# Redesigning a nanobody against a HEAT repeat protein

A surface that mixes aromatic and aliphatic side chains with basic residues and exposed backbone poses a chemical problem: a binder must cover the nonpolar groups while replacing the hydrogen bonds that buried polar groups lose with water. Here that surface belongs to a HEAT repeat domain-containing protein from Mesorhizobium, and the binder is a nanobody.

Target sequence: MNKRATLVYEGVKELDRSRTYKSLLSGETGEQIRAILTISWHDDWRFAQDVCFKYARHTDYSVRNIAIVGIGHIARIHGAIEIGSVLALLADLRHLGHHHGSVEDMLSDIMVYVARQGRREI

Starting nanobody: QLQLVESGGGLVQAGGSLRLSCTASGSFDDAGWFRQGPGKEREFVAYINSNGDTTYYADSVKGRFTISRDNAKNTLYLQMNSLKSEDTAVYYCAALTDGYLPQNVWGKGTRVTVSS

Here is the predicted structure of the unmutated complex.
């Protein structure tokens, strides 16, 4: 098992809301990354997307990056995401000159979600 | 930079009530209350989202404390009822700023002392 995959898995095993929300508001980057991953994986999808869209604009690069990953997680795992909010985020990231490699991973998940929605309507 | 100022702390008898306020210099997004008791690590008390429709409480305060906000006044509240000696702590508010580049900010704290 590679080290990176192990760390991500351990960060999303369960939702302890007291610990998670403490970590989210703490302002400590490592704690916030763990909290955002946990929320994107385990929390209610509407709350999770609100957190991720807000933190994808955070002043800290690493916090923004993981929140962008989290948006993809929500679309893939929960089968739900607000596309208009994704488009607004992309516009803001480009306007601010924020380049994140995770955007392509997020968009891949979004495209799968969109394809599923199209098949349902047919 | 957004500034947060807590007020409303003081000395209260066990079983009593206090209302804490956190007044912000501008609008803010998601927020929470934290506390640090004597010789203890800082702990989570309560969370509220930007429009107030999602709240969460630490188990130790559920049913006794209520978090709320008045966005027109840029103020966060903590109503504390049925206070116990273990609620003695410095209480801090924390918030995510809103606007272009949100960041997390903390207040300086207000002291609550619950006497038996």

All structures and outcomes are computed, and none has been tested by experiment. Numbering is sequential along each chain, with no antibody scheme.

Initially, binder F34, F44, Y47 and Y56 cover the target helix spanning R17 to L25, while binder residues 96 to 106 reach toward target Q32 and Y55 to T59. Each mutant is made from the best design so far and replaces it only by ranking higher.

## A94I + P102D

Binder A94 grazes target L25, while binder P102 rests on target R57 and shares a backbone hydrogen bond with T59. With both changes in place, the nanobody is predicted to bind worse. I94 meets target L25 and D102 meets target H58, but the pose shifts and binder F34 loses L25. Either change could be responsible.

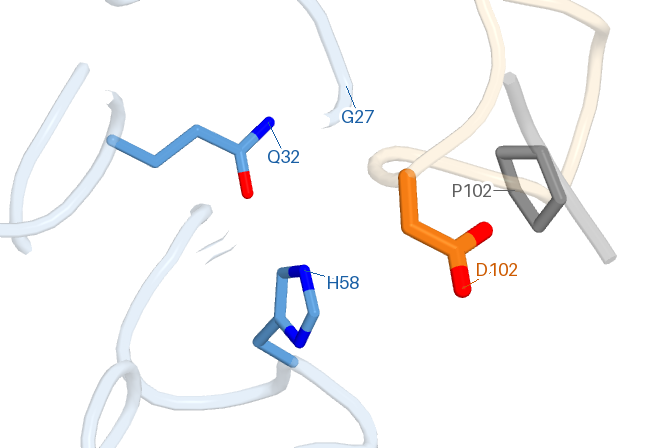
P102D near target G27, Q32 and H58, with the old binder laid onto the new pose, the old side chain gray, the new orange and target residues blue. These views use one predicted model apiece and draw its polar contacts as dashes; the discussion ignores those that don't recur across predictions.

## Q103E

Binder Q103 lies against target T59. The predicted effect of Q103E on binding is neutral. Glutamate only brushes target H58 and T59, suggesting that the original contact contributes little.

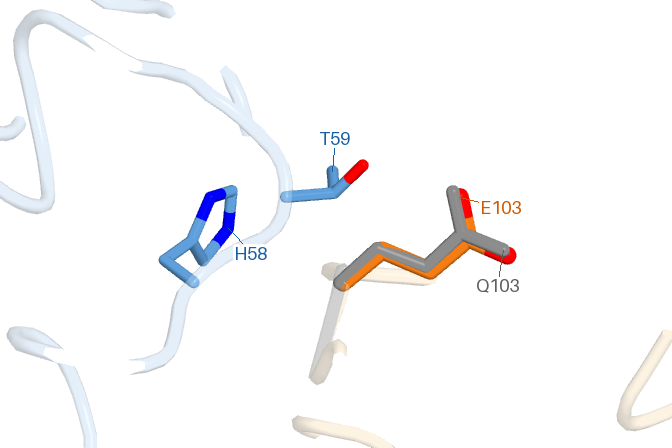
Q103E beside target H58 and T59.

## L96S

Binder L96 sits against target Y55. Carrying L96S, the nanobody is expected to bind far more weakly than the best design so far. No reliable pose emerges, so contacts cannot be read, but serine is probably too small and polar to replace leucine.

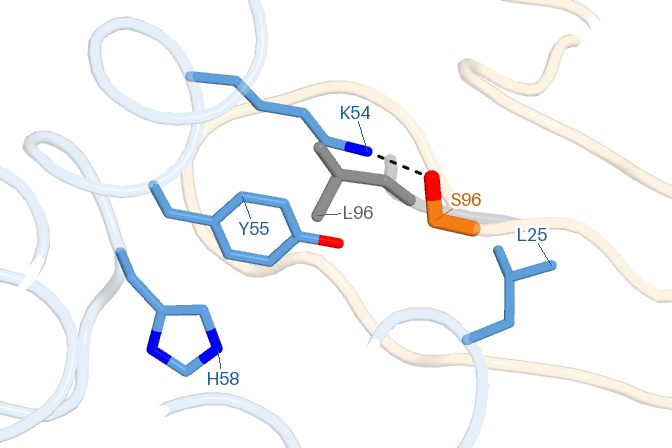
L96S with target L25, K54, Y55 and H58.

## D29S

Binder D29 forms a salt bridge with target K54. With D29S introduced, predicted affinity rises, and the change is kept. Serine hardly reaches K54, while binder Y56 gains contact with target F47. Binder D30 also pairs with K54, so D29 may be redundant, though the contacts do not clearly explain the gain.

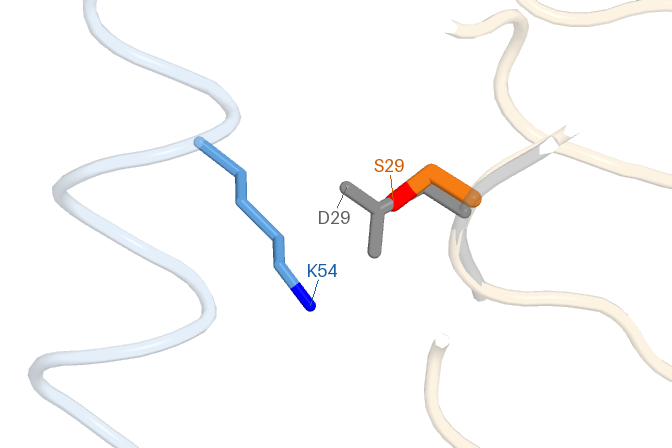
D29S beside target K54.

## Y47F

Binder Y47 touches target Y21, L25 and F47. Changing it to phenylalanine leaves computed affinity about unchanged. The ring keeps the same partners, so the hydroxyl appears dispensable.

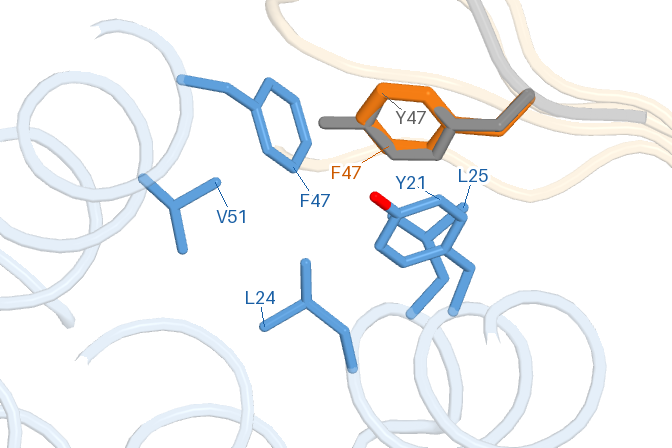
Y47F among target Y21, L24, L25, F47 and V51.

## Y47V

This mutant removes binder Y47's whole ring from the same patch. With valine in place, the nanobody is predicted to bind about equally well. V47 retains target Y21 and L25 but loses F47, suggesting that modest nonpolar contact suffices. Tyrosine stays.

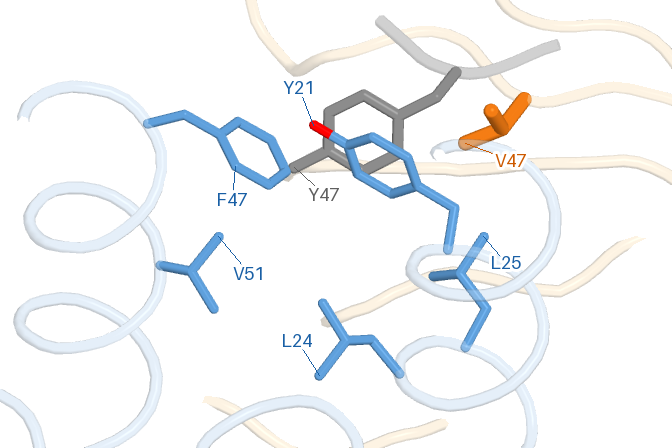
Y47V among target Y21, L24, L25, F47 and V51.

## P102I

Binder P102 contacts target R57 and bonds to the backbone of T59. The modelled effect of P102I on binding is positive, and it is carried forward. Isoleucine nestles against target K54, Y55 and H58, and its backbone bonds to both R57 and T59. Proline lacks an amide hydrogen, so the gain may reflect a new backbone donor as well as broader packing.

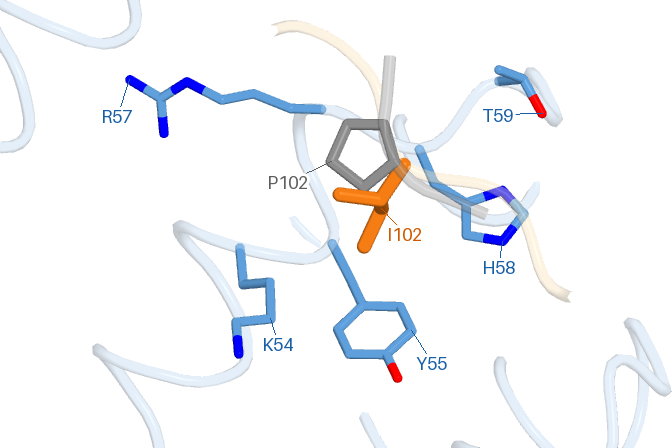
P102I with target K54, Y55, R57, H58 and T59.

## A94P

Binder A94 makes only glancing contact with target L25. Carrying A94P, the nanobody is predicted to be a weaker binder than the best design so far. Proline packs more closely on L25, so the contacts do not explain the loss. It may strain the binder's backbone.

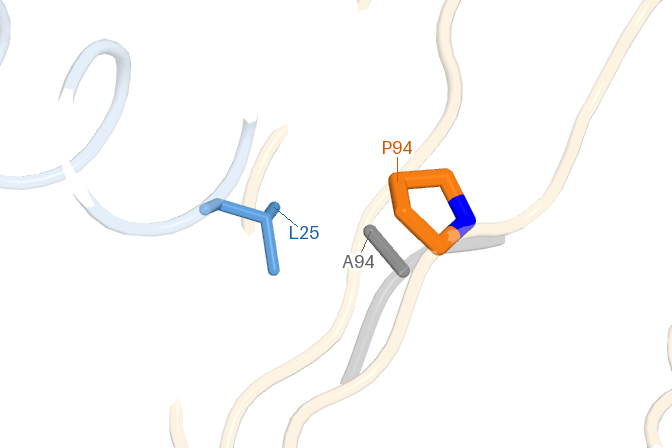
A94P beside target L25.

## L96D

Aspartate replaces binder L96, the neighbor of target Y55. With this change, computed affinity falls steeply. D96 still touches Y55 and adds a hydrogen bond to it, but binder N104 loses its bonds to the backbone of target L24 and L25. The new bond probably cannot repay the burial of a charge and the loss of nonpolar bulk.

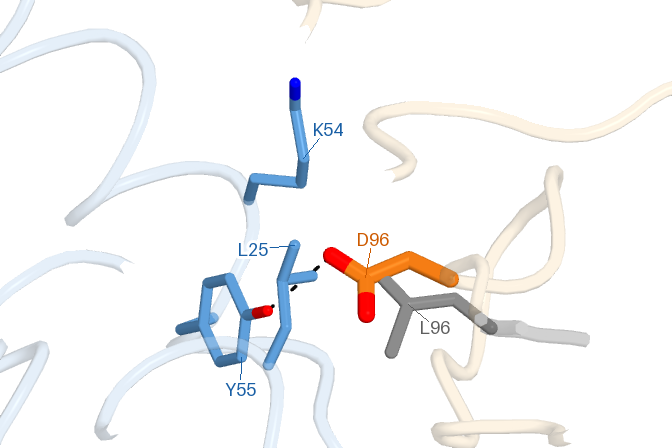
L96D with target L25, K54 and Y55.

## Y56E + Y100P

Binder Y56 lies on target R17 and Y21. Binder Y100 hydrogen-bonds to target D92 and contacts target D92, H95 and L96. Together, the changes raise predicted affinity, and both are kept.

E56 touches target R17, S18 and Y21, while P100 gives up tyrosine's partners and just grazes target R57. Glutamate may complement the positive R17, and proline may stiffen the binder's loop, but neither change is tested alone.

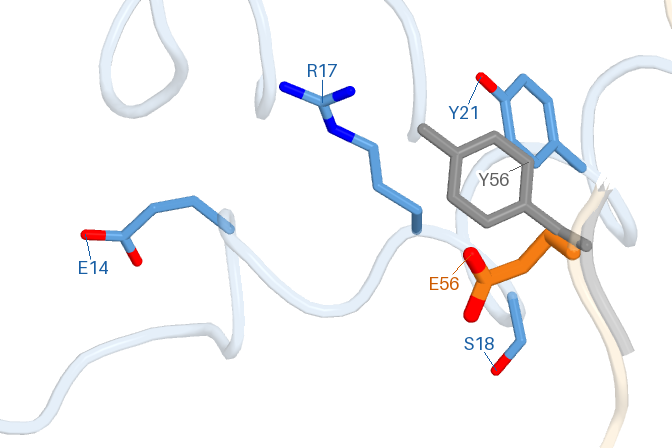
Y56E with target E14, R17, S18 and Y21.

## L96T

Binder L96, still against target Y55, becomes threonine. With L96T in place, the nanobody is expected to bind far worse. Threonine merely skims target L25, K54 and Y55. Like serine and aspartate, it seems too short and polar for this space.

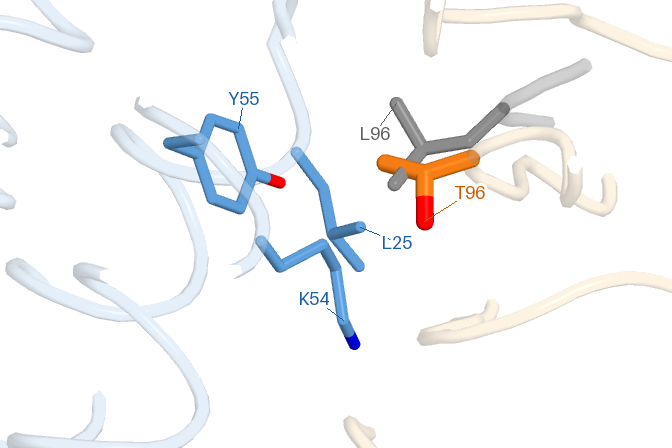
L96T with target L25, K54 and Y55.

## N104H

Binder N104 rests on target G27 and hydrogen-bonds to Q32, H58 and the backbone of L24 and L25. The predicted effect of N104H is strongly negative. Histidine lies along target L25 to G27 but keeps only the bond to L25, and binder W106 loses its bond to target S26. The ring probably cannot reproduce the amide's geometry.

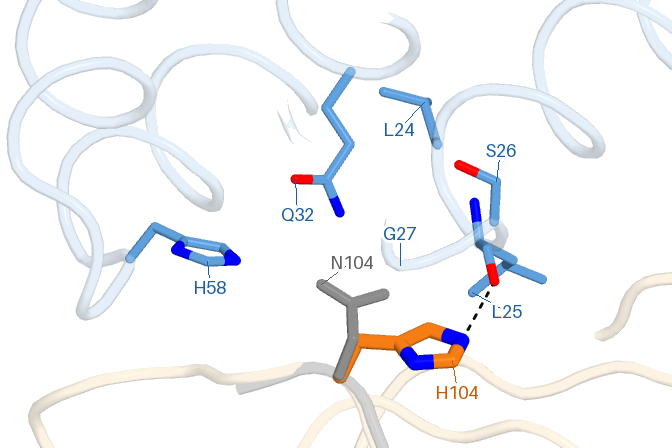
N104H with target L24, L25, S26, G27, Q32 and H58.

## N104A

Alanine removes the amide through which binder N104 makes that network. Carrying N104A, the nanobody is predicted to bind far more weakly than the best design so far. It cannot be placed on the target with confidence, consistent with asparagine acting as an anchor.

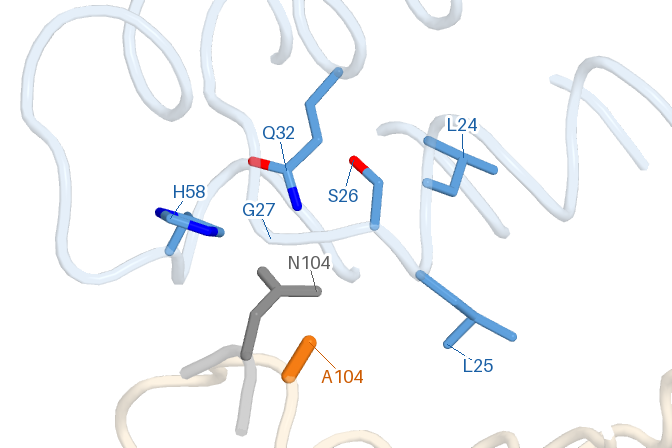
N104A with target L24, L25, S26, G27, Q32 and H58.

## L96I

Binder L96, against target Y55, is exchanged for its isomer. With L96I introduced, modelled affinity holds roughly steady, and leucine stays. Isoleucine leans on target K54 instead, suggesting that nonpolar bulk matters more than the exact partner.

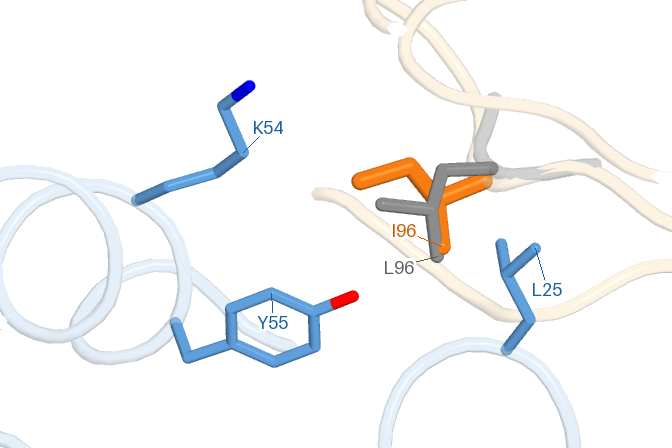
L96I with target L25, K54 and Y55.

## A94S + I102E

Binder A94 brushes target L25, while binder I102 contacts target K54, Y55 and H58. These changes lower predicted affinity sharply. S94 bonds to the backbone of target L25. E102 keeps K54 and the backbone bonds to R57 and T59, but loses Y55 and H58. Lost nonpolar packing is a plausible cause, although A94S may contribute.

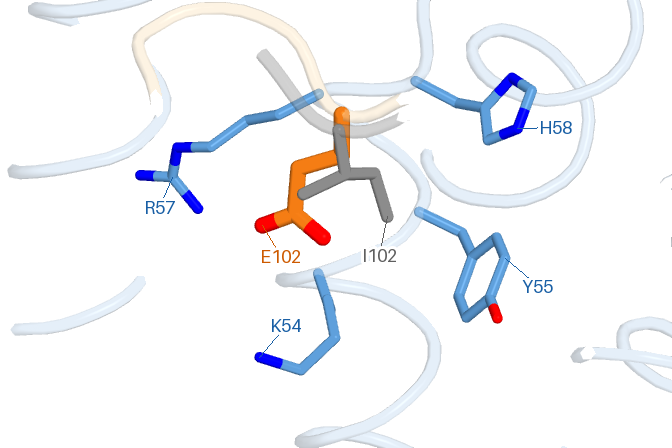
I102E with target K54, Y55, R57 and H58.

## L101V

Binder L101 touches target R57, T59, L96 and H98. With valine in place, the nanobody is predicted to bind about the same, so leucine stays. V101 retains only target T59 and L96, implying that the longer reach adds little.

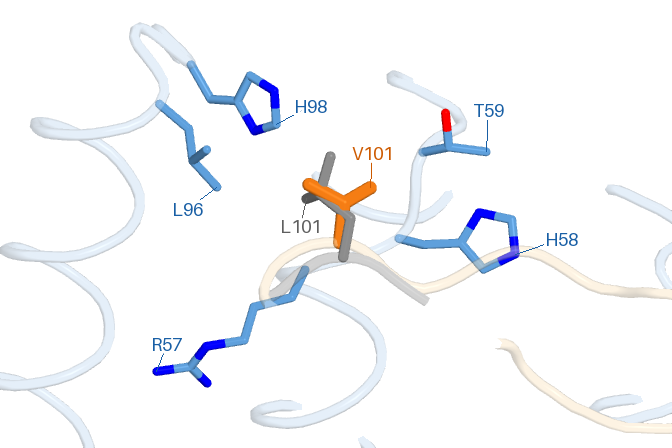
L101V with target R57, H58, T59, L96 and H98.

## D29S + Y56E + Y100P + I102 from P102I

The best design overall carries D29S + Y56E + Y100P + P102I. It ranks far above the start in predicted binding, and its interface is modelled with confidence.

Final nanobody: QLQLVESGGGLVQAGGSLRLSCTASGSFSDAGWFRQGPGKEREFVAYINSNGDTTEYADSVKGRFTISRDNAKNTLYLQMNSLKSEDTAVYYCAALTDGPLIQNVWGKGTRVTVSS

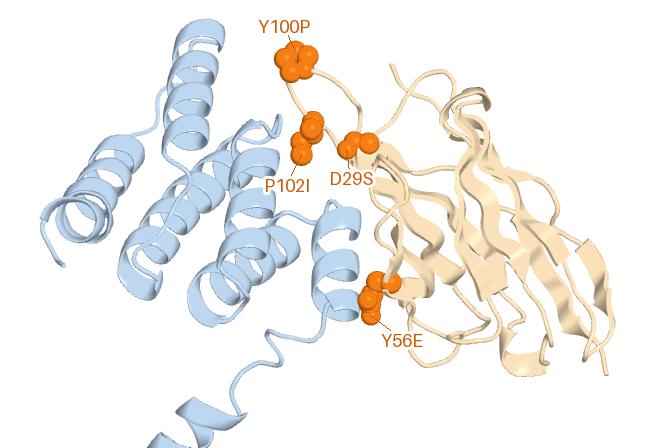
The final complex, with the target pale blue, the binder pale orange and the changed side chains as orange spheres.

## What this target wants from a binder

The predictions favor an interface built on binder positions 96, 102 and 104. Position 96 needs nonpolar bulk, either leucine or isoleucine, near target K54 and Y55. Position 102 does best with isoleucine, which combines packing with backbone bonds to target R57 and T59. Position 104 favors asparagine, linking the target's backbone to its Q32 and H58.

Binder F34, F44 and W106 maintain contact with the target's S18 to S26 stretch, though none is varied. Serine is preferred to aspartate at binder position 29, and E56 and P100 are favored as a pair. Positions 47, 101 and 103 tolerate the changes tried.

The predictions disfavor short polar or charged residues at 96, histidine or alanine at 104, and proline at 94. Acidic residues at 102 are also suspect, although they appear only alongside changes at 94.